# Nanobody variants against the chaperone NapD

The lone tryptophan of the Pasteurellaceae chaperone NapD lay in a loop at one edge of the site examined here. Beside it ran a set of strands whose glycine, alanine and valines formed a nonpolar surface, bordered by acidic residues and a lysine. The binder was a nanobody (VHH). Every structure and outcome below was computed, and none was confirmed by experiment.

Target sequence: MLKKYTVTPMEQAQEWHVCGLVVQCNPQKIAKIKTALLSVPHTEIPAEDVAMGKLVVVMQSHDQHILLEQMEQARDIDGVITVSLVYHQQDDGNN

Starting nanobody: EVQLVESGGGLVQPGGSLTLSCAASGFPVILSWQAWYRQAPGKKRELVAGIMRSGSINYMDSVKGRFTISRDNAKNSVYLQMNSLRAEDTAVYYCATLLVYRTPTDLSLTPLWGQGTLVTVSS

Backbone model:
Amino acid sequence: MLKKYTVTPMEQAQEWHVCGLVVQCNPQKIAKIKTALLSVPHTEIPAEDVAMGKLVVVMQSHDQHILLEQMEQARDIDGVITVSLVYHQQDDGNN
Amino acid sequence: EVQLVESGGGLVQPGGSLTLSCAASGFPVILSWQAWYRQAPGKKRELVAGIMRSGSINYMDSVKGRFTISRDNAKNSVYLQMNSLRAEDTAVYYCATLLVYRTPTDLSLTPLWGQGTLVTVSS
Repeated sequence: MLKKYTVTPMEQAQEWHVCGLVVQCNPQKIAKIKTALLSVPHTEIPAEDVAMGKLVVVMQSHDQHILLEQMEQARDIDGVITVSLVYHQQDDGNN
Repeated sequence: EVQLVESGGGLVQPGGSLTLSCAASGFPVILSWQAWYRQAPGKKRELVAGIMRSGSINYMDSVKGRFTISRDNAKNSVYLQMNSLRAEDTAVYYCATLLVYRTPTDLSLTPLWGQGTLVTVSS
């Protein structure tokens, strides 16, 4: 399990941010990629397709900056080809 | 056909309570992330409470201790119990999810929103 450092004071977090991702990856490395992603706090993988080399991922964080860093770290996992953001709760609210 | 339908909004006095309901059809709520958002006029939409597939729950700070999100898998519904309501809780409340979209050639997530239910907290 990947250990995470405290990123904001626990009592001062004001809101949660969520994103939905599609991860395209080398199908032969999908198991290792899943393990790495699931070690990220507040991260789940609702579905996968081994033959396509695709994972759908939901990530949450109390700090949007950390969420963006976690998405960038996902792009750097060995075997990941792309990480596409398909949902981000930080719309401007006009939707 | 997939949809989310909110109900339970209304006019309530400060300090009062309301229960919002979100009935899902066409997909099981236990398989995805579910949330309540709210949007007051002229303000950004904000995440009020979320519940993950695992059952892990998160709240925005200003509602902690006053609001409770819950999920009833048998009724395929998500609830928001709102207590100790304040004027600043006045907003349209939306139920939301991220649906798994799977075809023989694609796998993705699609956001799904309800139509919203208005909560007005006023004396």

Numbering ran sequentially along each chain, without an antibody scheme. In the starting model, the binder's CDR3 covered target G20, A47, V56 and V58, CDR1 reached target V18 and Q60, and CDR2 followed the target loop from H42 to P46. The tryptophan, target W16, met both CDR2 and the framework. Each mutant was made from the best design so far, called the reference, and compared with it.

## CDR3 and the strand surface

The Y101I mutant was predicted to engage the target more strongly than the starting nanobody did. Neither tyrosine nor isoleucine at this CDR3 position kept a steady contact with NapD, and packing was lost between binder W33, K44 and V100 and target Q60, D92 and P46, respectively. The contacts did not explain the gain, although a β-branched side chain may have favored a useful loop shape. Y101I was carried forward.

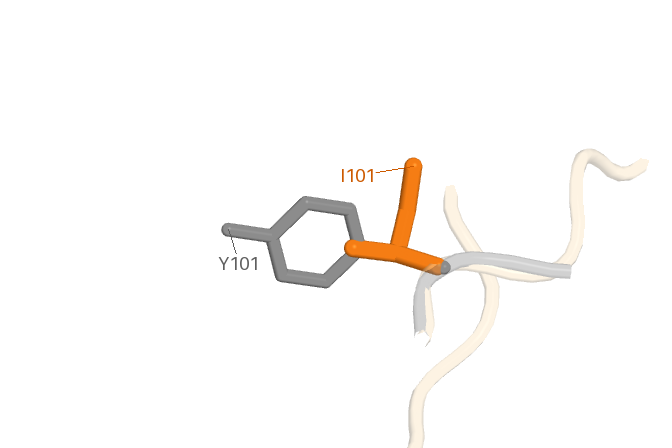
Y101I, with the old side chain gray and the new one orange; target residues, blue in close-ups, were too distant to be drawn here. Only one of the repeated predictions is pictured each time, with dashes for its possible hydrogen bonds; some don't hold up in repeat predictions, and the text doesn't count them.

The computed outcome of P111W was a gain in binding. Proline, late in CDR3, had rested against target Y87. Tryptophan instead lay against target V86 and H88 and hydrogen-bonded to the V86 backbone, while binder L98 shifted from target Y87 to G20. A broad ring with a hydrogen-bond donor probably suited this target loop better than proline, which offered neither. P111W joined Y101I in the reference.

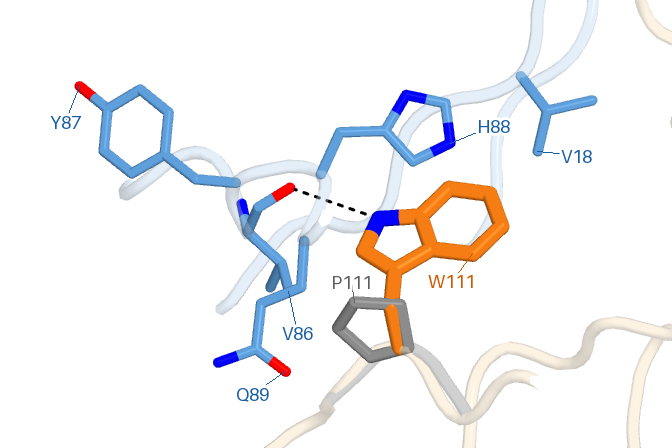
P111W with target V18, V86, Y87, H88 and Q89.

With R102K introduced in CDR3, the predicted affinity held steady. Lysine preserved the salt bridge to target D49 but lacked arginine's hydrogen bond to the backbone of target E48. Elsewhere, binder W113 gained a hydrogen bond to target H88. Either positive side chain seemed adequate beside this acidic strand, and the reference kept R102.

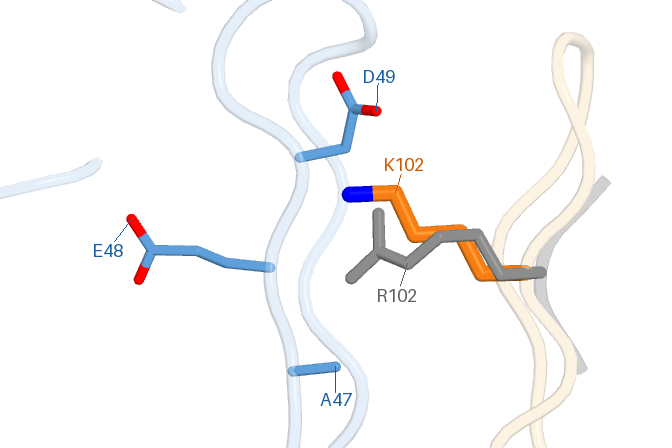
R102K beside target A47, E48 and D49.

The L107H mutant was predicted to bind far less strongly than the reference. This CDR3 leucine had nestled among target A47, E48, K54 and V56, with its backbone hydrogen-bonded to K54. With histidine, the nanobody could not be placed reliably, so no new contacts could be read. A flat, polar ring was probably a poor match for the aliphatic surfaces around the leucine. The change was discarded.

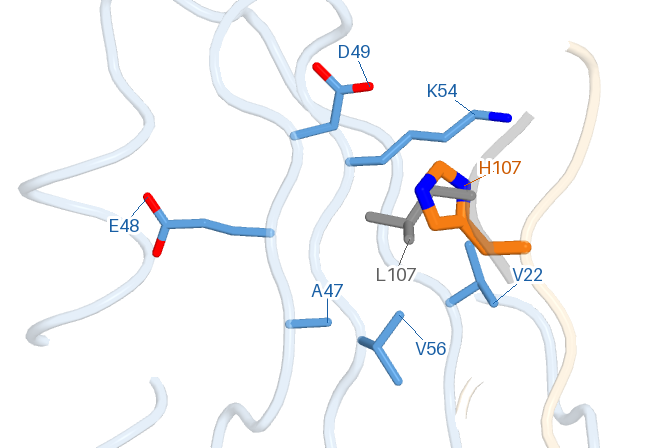
L107H among target V22, A47, E48, D49, K54 and V56.

The modelled outcome of S108F was no real difference in binding. Serine at this CDR3 position only grazed target V22 and V56, and the much larger phenylalanine did no more, while binder D61 stopped packing against target Q14. Added nonpolar bulk apparently earned nothing where it did not settle onto the target. S108 stayed.

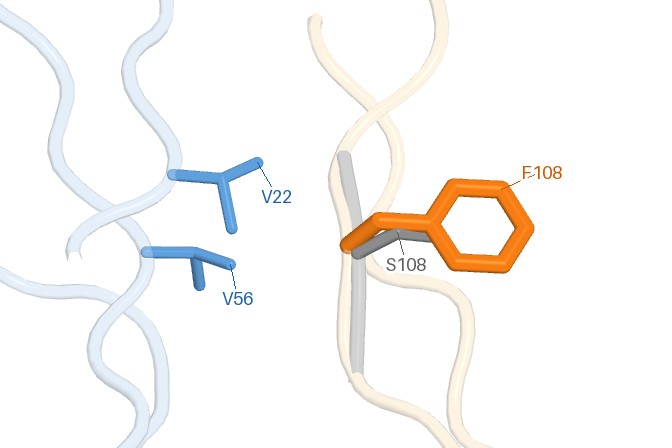
S108F near target V22 and V56.

With V100K introduced, the predicted affinity fell sharply. Valine in CDR3 had sat against target A47, and the lysine mutant gave no trustworthy model of the complex. A long, charged side chain may have been hard to accommodate at a small nonpolar contact, even with acidic target residues nearby. The reference retained V100.

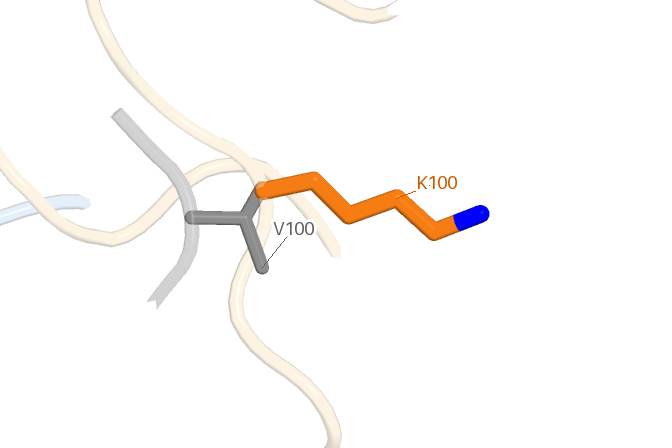
V100K, with the old binder laid onto the new pose and no target residue near enough to draw.

## The CDR2 edge and the neighboring strands

The R53K mutant was expected to engage the target about as strongly as the reference did. Both CDR2 residues lay against target P46 and used their backbone to hydrogen-bond to target E44. Lysine added a bond to the P46 backbone, and binder S32 and M52 picked up contacts with target P46 and V58, respectively. These additions brought no clear benefit, and the change was not kept.

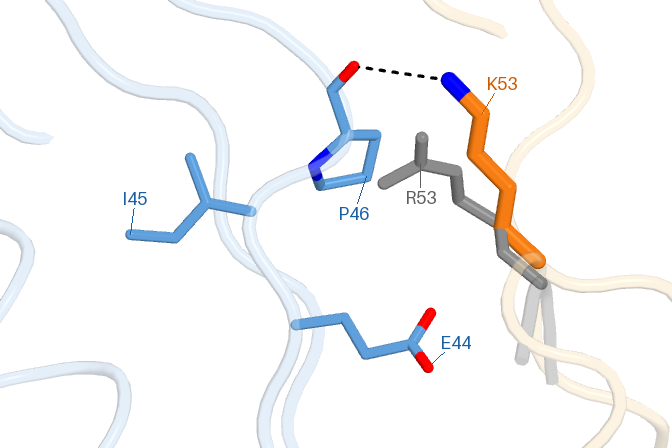
R53K alongside target E44, I45 and P46.

For M52Q in the binder's CDR2, the computed outcome was essentially unchanged binding. Methionine had touched target H42, E44 and Q60. Glutamine still met E44 and Q60, and replaced the packing on H42 with a hydrogen bond to its backbone. This polar patch seemed to accept either kind of interaction, and the reference was left as it was.

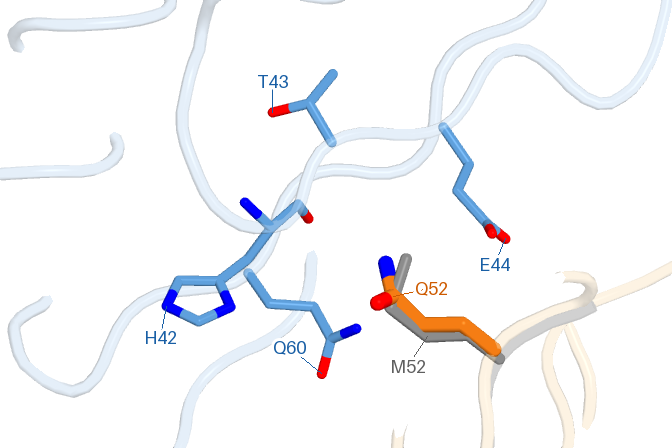
Binder M52Q with target H42, T43, E44 and Q60.

With N58I in place, the modelled affinity stayed level. Asparagine and isoleucine at this CDR2 position both leaned on target W16, while binder L98 lost its contact with target G20 in the mutant. A more hydrophobic partner for the indole ring gave no evident net advantage, so N58 remained.

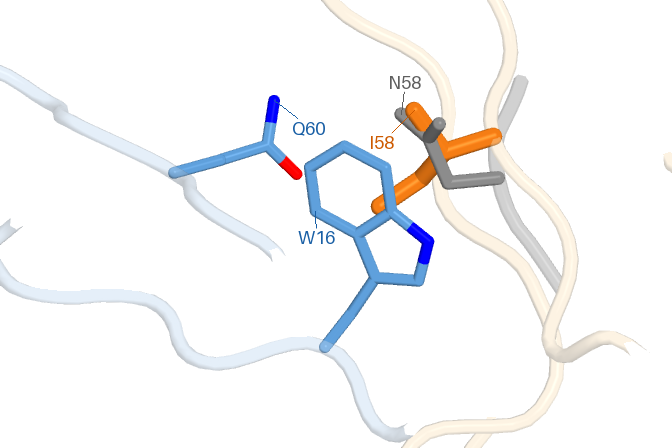
N58I next to target W16 and Q60.

The L109M mutant was predicted to hold the target about as well as the reference did. Leucine in CDR3 covered target G20, V56 and V86. Methionine kept those contacts and extended to target V58, and binder V100 also reached target V56. Glycine's lack of a side chain probably left room for either nonpolar residue. The change was not adopted.

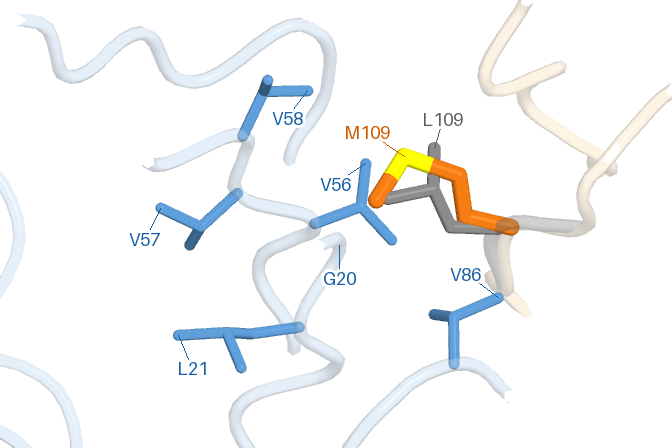
L109M over target G20, L21, V56, V57, V58 and V86.

The predicted result of binder M52L was no appreciable shift in binding. Leucine maintained the CDR2 contacts with target E44 and Q60 but no longer reached target H42. Together with the glutamine mutant, this suggested that packing against H42 contributed little. Methionine stayed in the reference.

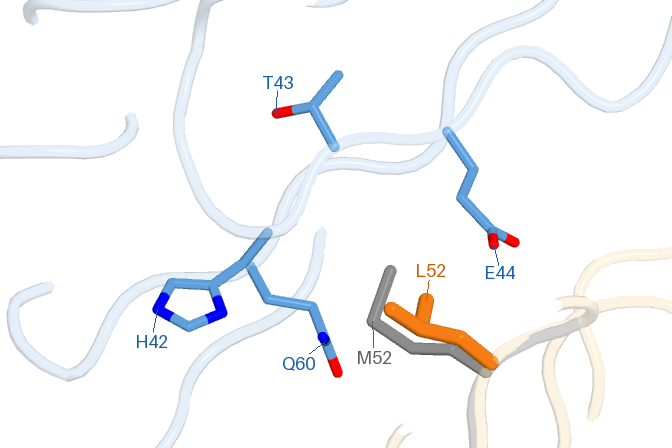
Binder M52L facing target H42, T43, E44 and Q60.

## CDR1 and the middle of CDR3

With Q34M introduced, the predicted affinity rose. Neither residue at this CDR1 position made a lasting contact with NapD, and binder S54 lost a hydrogen bond to target E44, so the contacts did not account for the improvement. This position usually points into a nanobody's core, where methionine may have supported the loop better than polar glutamine. The reference now carried Q34M+Y101I+P111W.

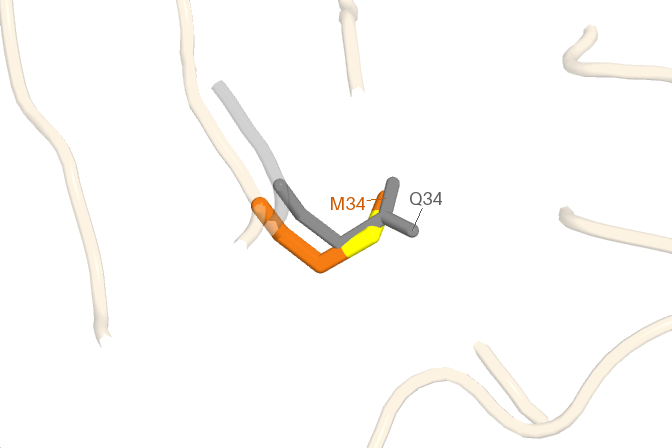
Q34M, with no target residue close enough to be shown.

The L107E mutant was computed to engage the target far more weakly than the reference did. Leucine had occupied the patch formed by target A47, E48, K54 and V56, and glutamate left the binding arrangement unresolved. Although target K54 offered a positive charge, a carboxylate here would probably have had to shed water near the acidic E48 and D49. As with histidine, the result pointed to a need for nonpolar packing, and L107 was retained.

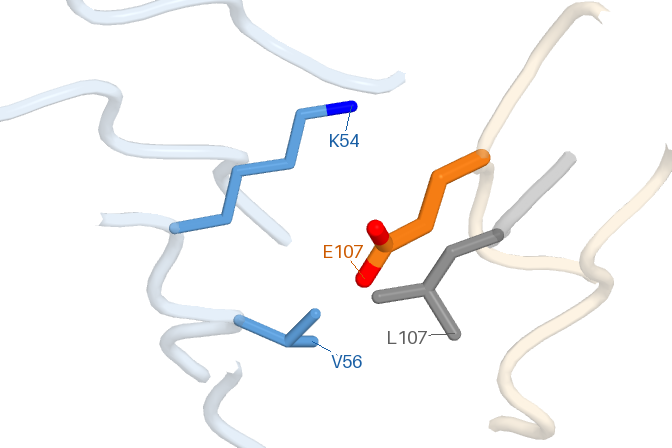
L107E with target K54 and V56, the old binder laid onto the new pose.

The outcome of D106E was no real change in predicted binding. Aspartate in CDR3 had formed a salt bridge with target K54, whereas the longer glutamate merely brushed target M52. Binder D61 also lost its hydrogen bond to the backbone of target Q14. The salt bridge appeared to be worth little, perhaps because water competed for both charges. The change was set aside.

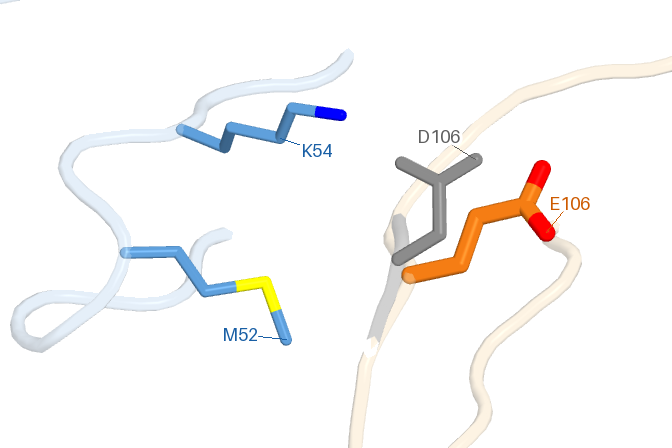
D106E near target M52 and K54.

## Around the rim of the site

When binder M52Q was tried again, now with Q34M present, the computed affinity held steady. Glutamine again hydrogen-bonded to the backbone of target H42 in place of methionine's packing, and stayed against target E44 and Q60. Binder V100 gained contact with target P46, and binder W33 lost its hydrogen bond to target Q60. The exchange looked even in both backgrounds and was not carried forward.

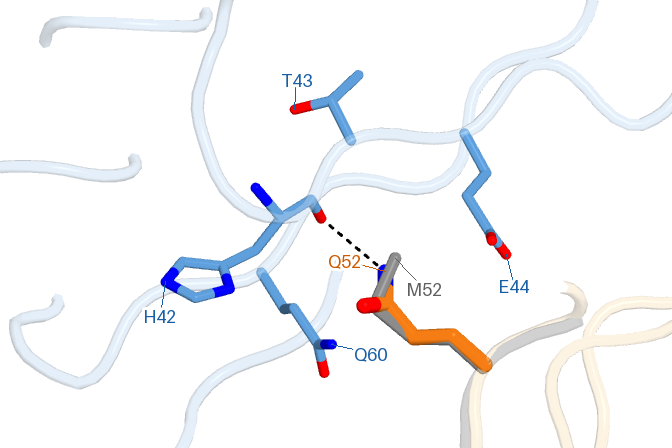
Binder M52Q in the Q34M background, with target H42, T43, E44 and Q60.

The N58V mutant was predicted to bind about as strongly as the reference. Valine rested on target W16 as asparagine had, and a salt bridge appeared between binder framework residue K44 and target E15. Like the isoleucine mutant, it suggested that the tryptophan accepted a modest side chain whether polar or not. N58 was kept.

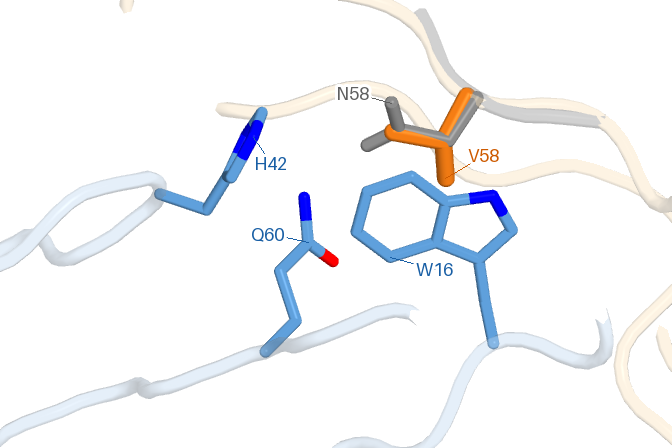
N58V with target W16, H42 and Q60.

The modelled outcome of D106S was binding much like that of the reference. Serine removed the negative charge and the salt bridge to target K54, leaving only a glancing contact with target M52. This strengthened the inference that CDR3 needed no acid at this position. The reference was unchanged.

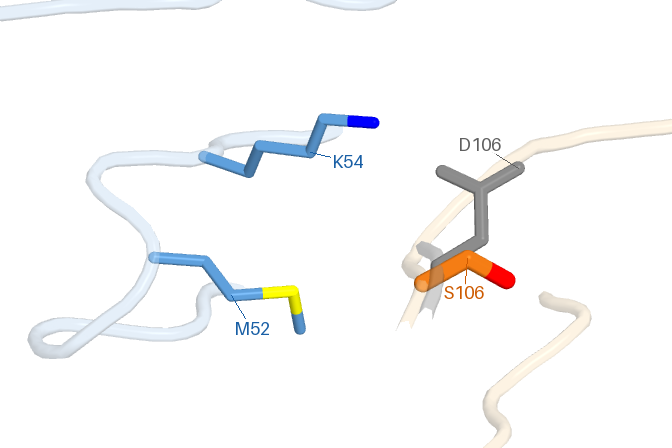
D106S beside target M52 and K54.

With D106L introduced, the expected affinity remained about the same. Leucine gave up the salt bridge and only skimmed target M52 and K54, apparently finding no nonpolar surface to settle on. Binder position 106 thus tolerated acidic, small polar and hydrophobic residues, in contrast to its sensitive neighbor L107. D106 stayed.

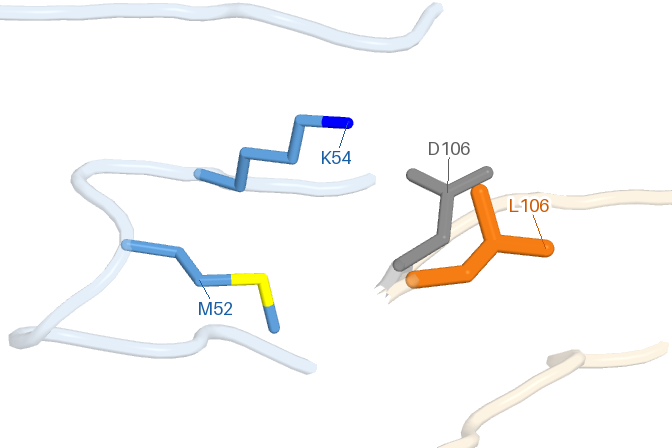
D106L alongside target M52 and K54.

The W33Y mutant engaged the target, in the prediction, about as strongly as the reference did. Tyrosine in CDR1 covered target V18 and V58 as tryptophan had, but made no hydrogen bond to target Q60. Binder M52 moved from target H42 to V58, and binder R53 stopped packing against target E44. New hydrogen bonds linked binder S54 to target E44 and the binder L107 backbone to target K54. Either aromatic ring seemed sufficient over the valines, though these adjustments may have compensated. W33 was retained.

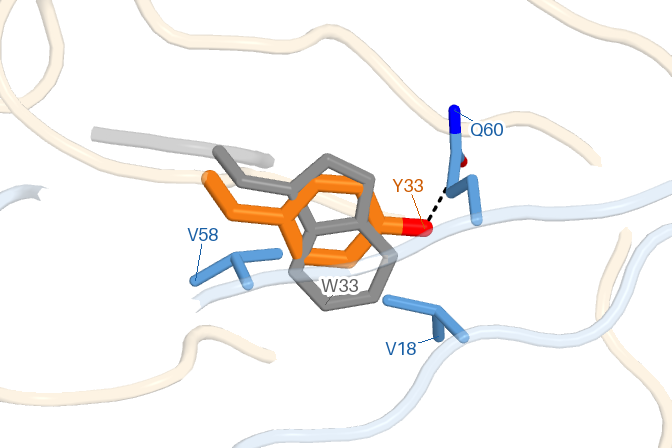
W33Y against target V18, V58 and Q60.

## The interface as a whole

The best design was Q34M+Y101I+P111W. It was predicted to bind far better than the starting nanobody, and its interface was modelled with confidence.

Final nanobody: EVQLVESGGGLVQPGGSLTLSCAASGFPVILSWMAWYRQAPGKKRELVAGIMRSGSINYMDSVKGRFTISRDNAKNSVYLQMNSLRAEDTAVYYCATLLVIRTPTDLSLTWLWGQGTLVTVSS

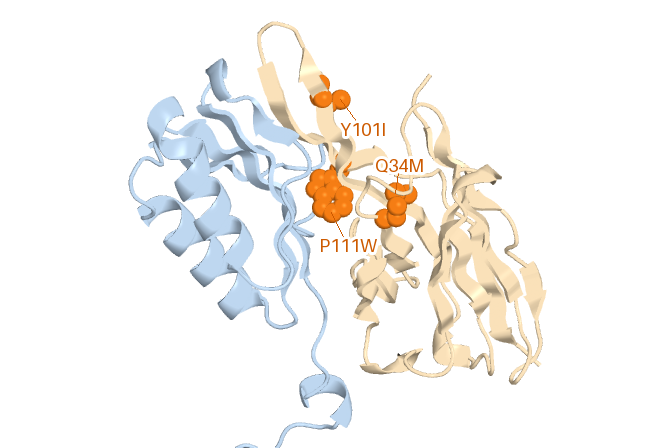
The final complex, with NapD pale blue, the nanobody pale orange and the side chains of Q34M+Y101I+P111W as orange spheres.

The predictions favored a binder that covered NapD's strands with nonpolar side chains. The clearest preferences were for leucine at binder 107, against target A47, E48, K54 and V56, and valine at binder 100, against target A47. Leucine or methionine served at binder 109 over target G20, and tryptophan or tyrosine at binder 33 over target V18 and V58. At binder 111, tryptophan reaching target V86 and H88 was preferred to proline. Binder M34 and I101 were also favored without any steady target contact, possibly through their effect on the loops.

The rim appeared more permissive. Arginine and lysine were interchangeable at binder 53 and 102, and the replacements tried at binder 52, 58, 106 and 108 made no real difference, even when they added a hydrogen bond or removed a salt bridge. What the predictions argued against was polarity or charge in the nonpolar patch around target A47 and V56: histidine or glutamate at binder 107, and lysine at binder 100.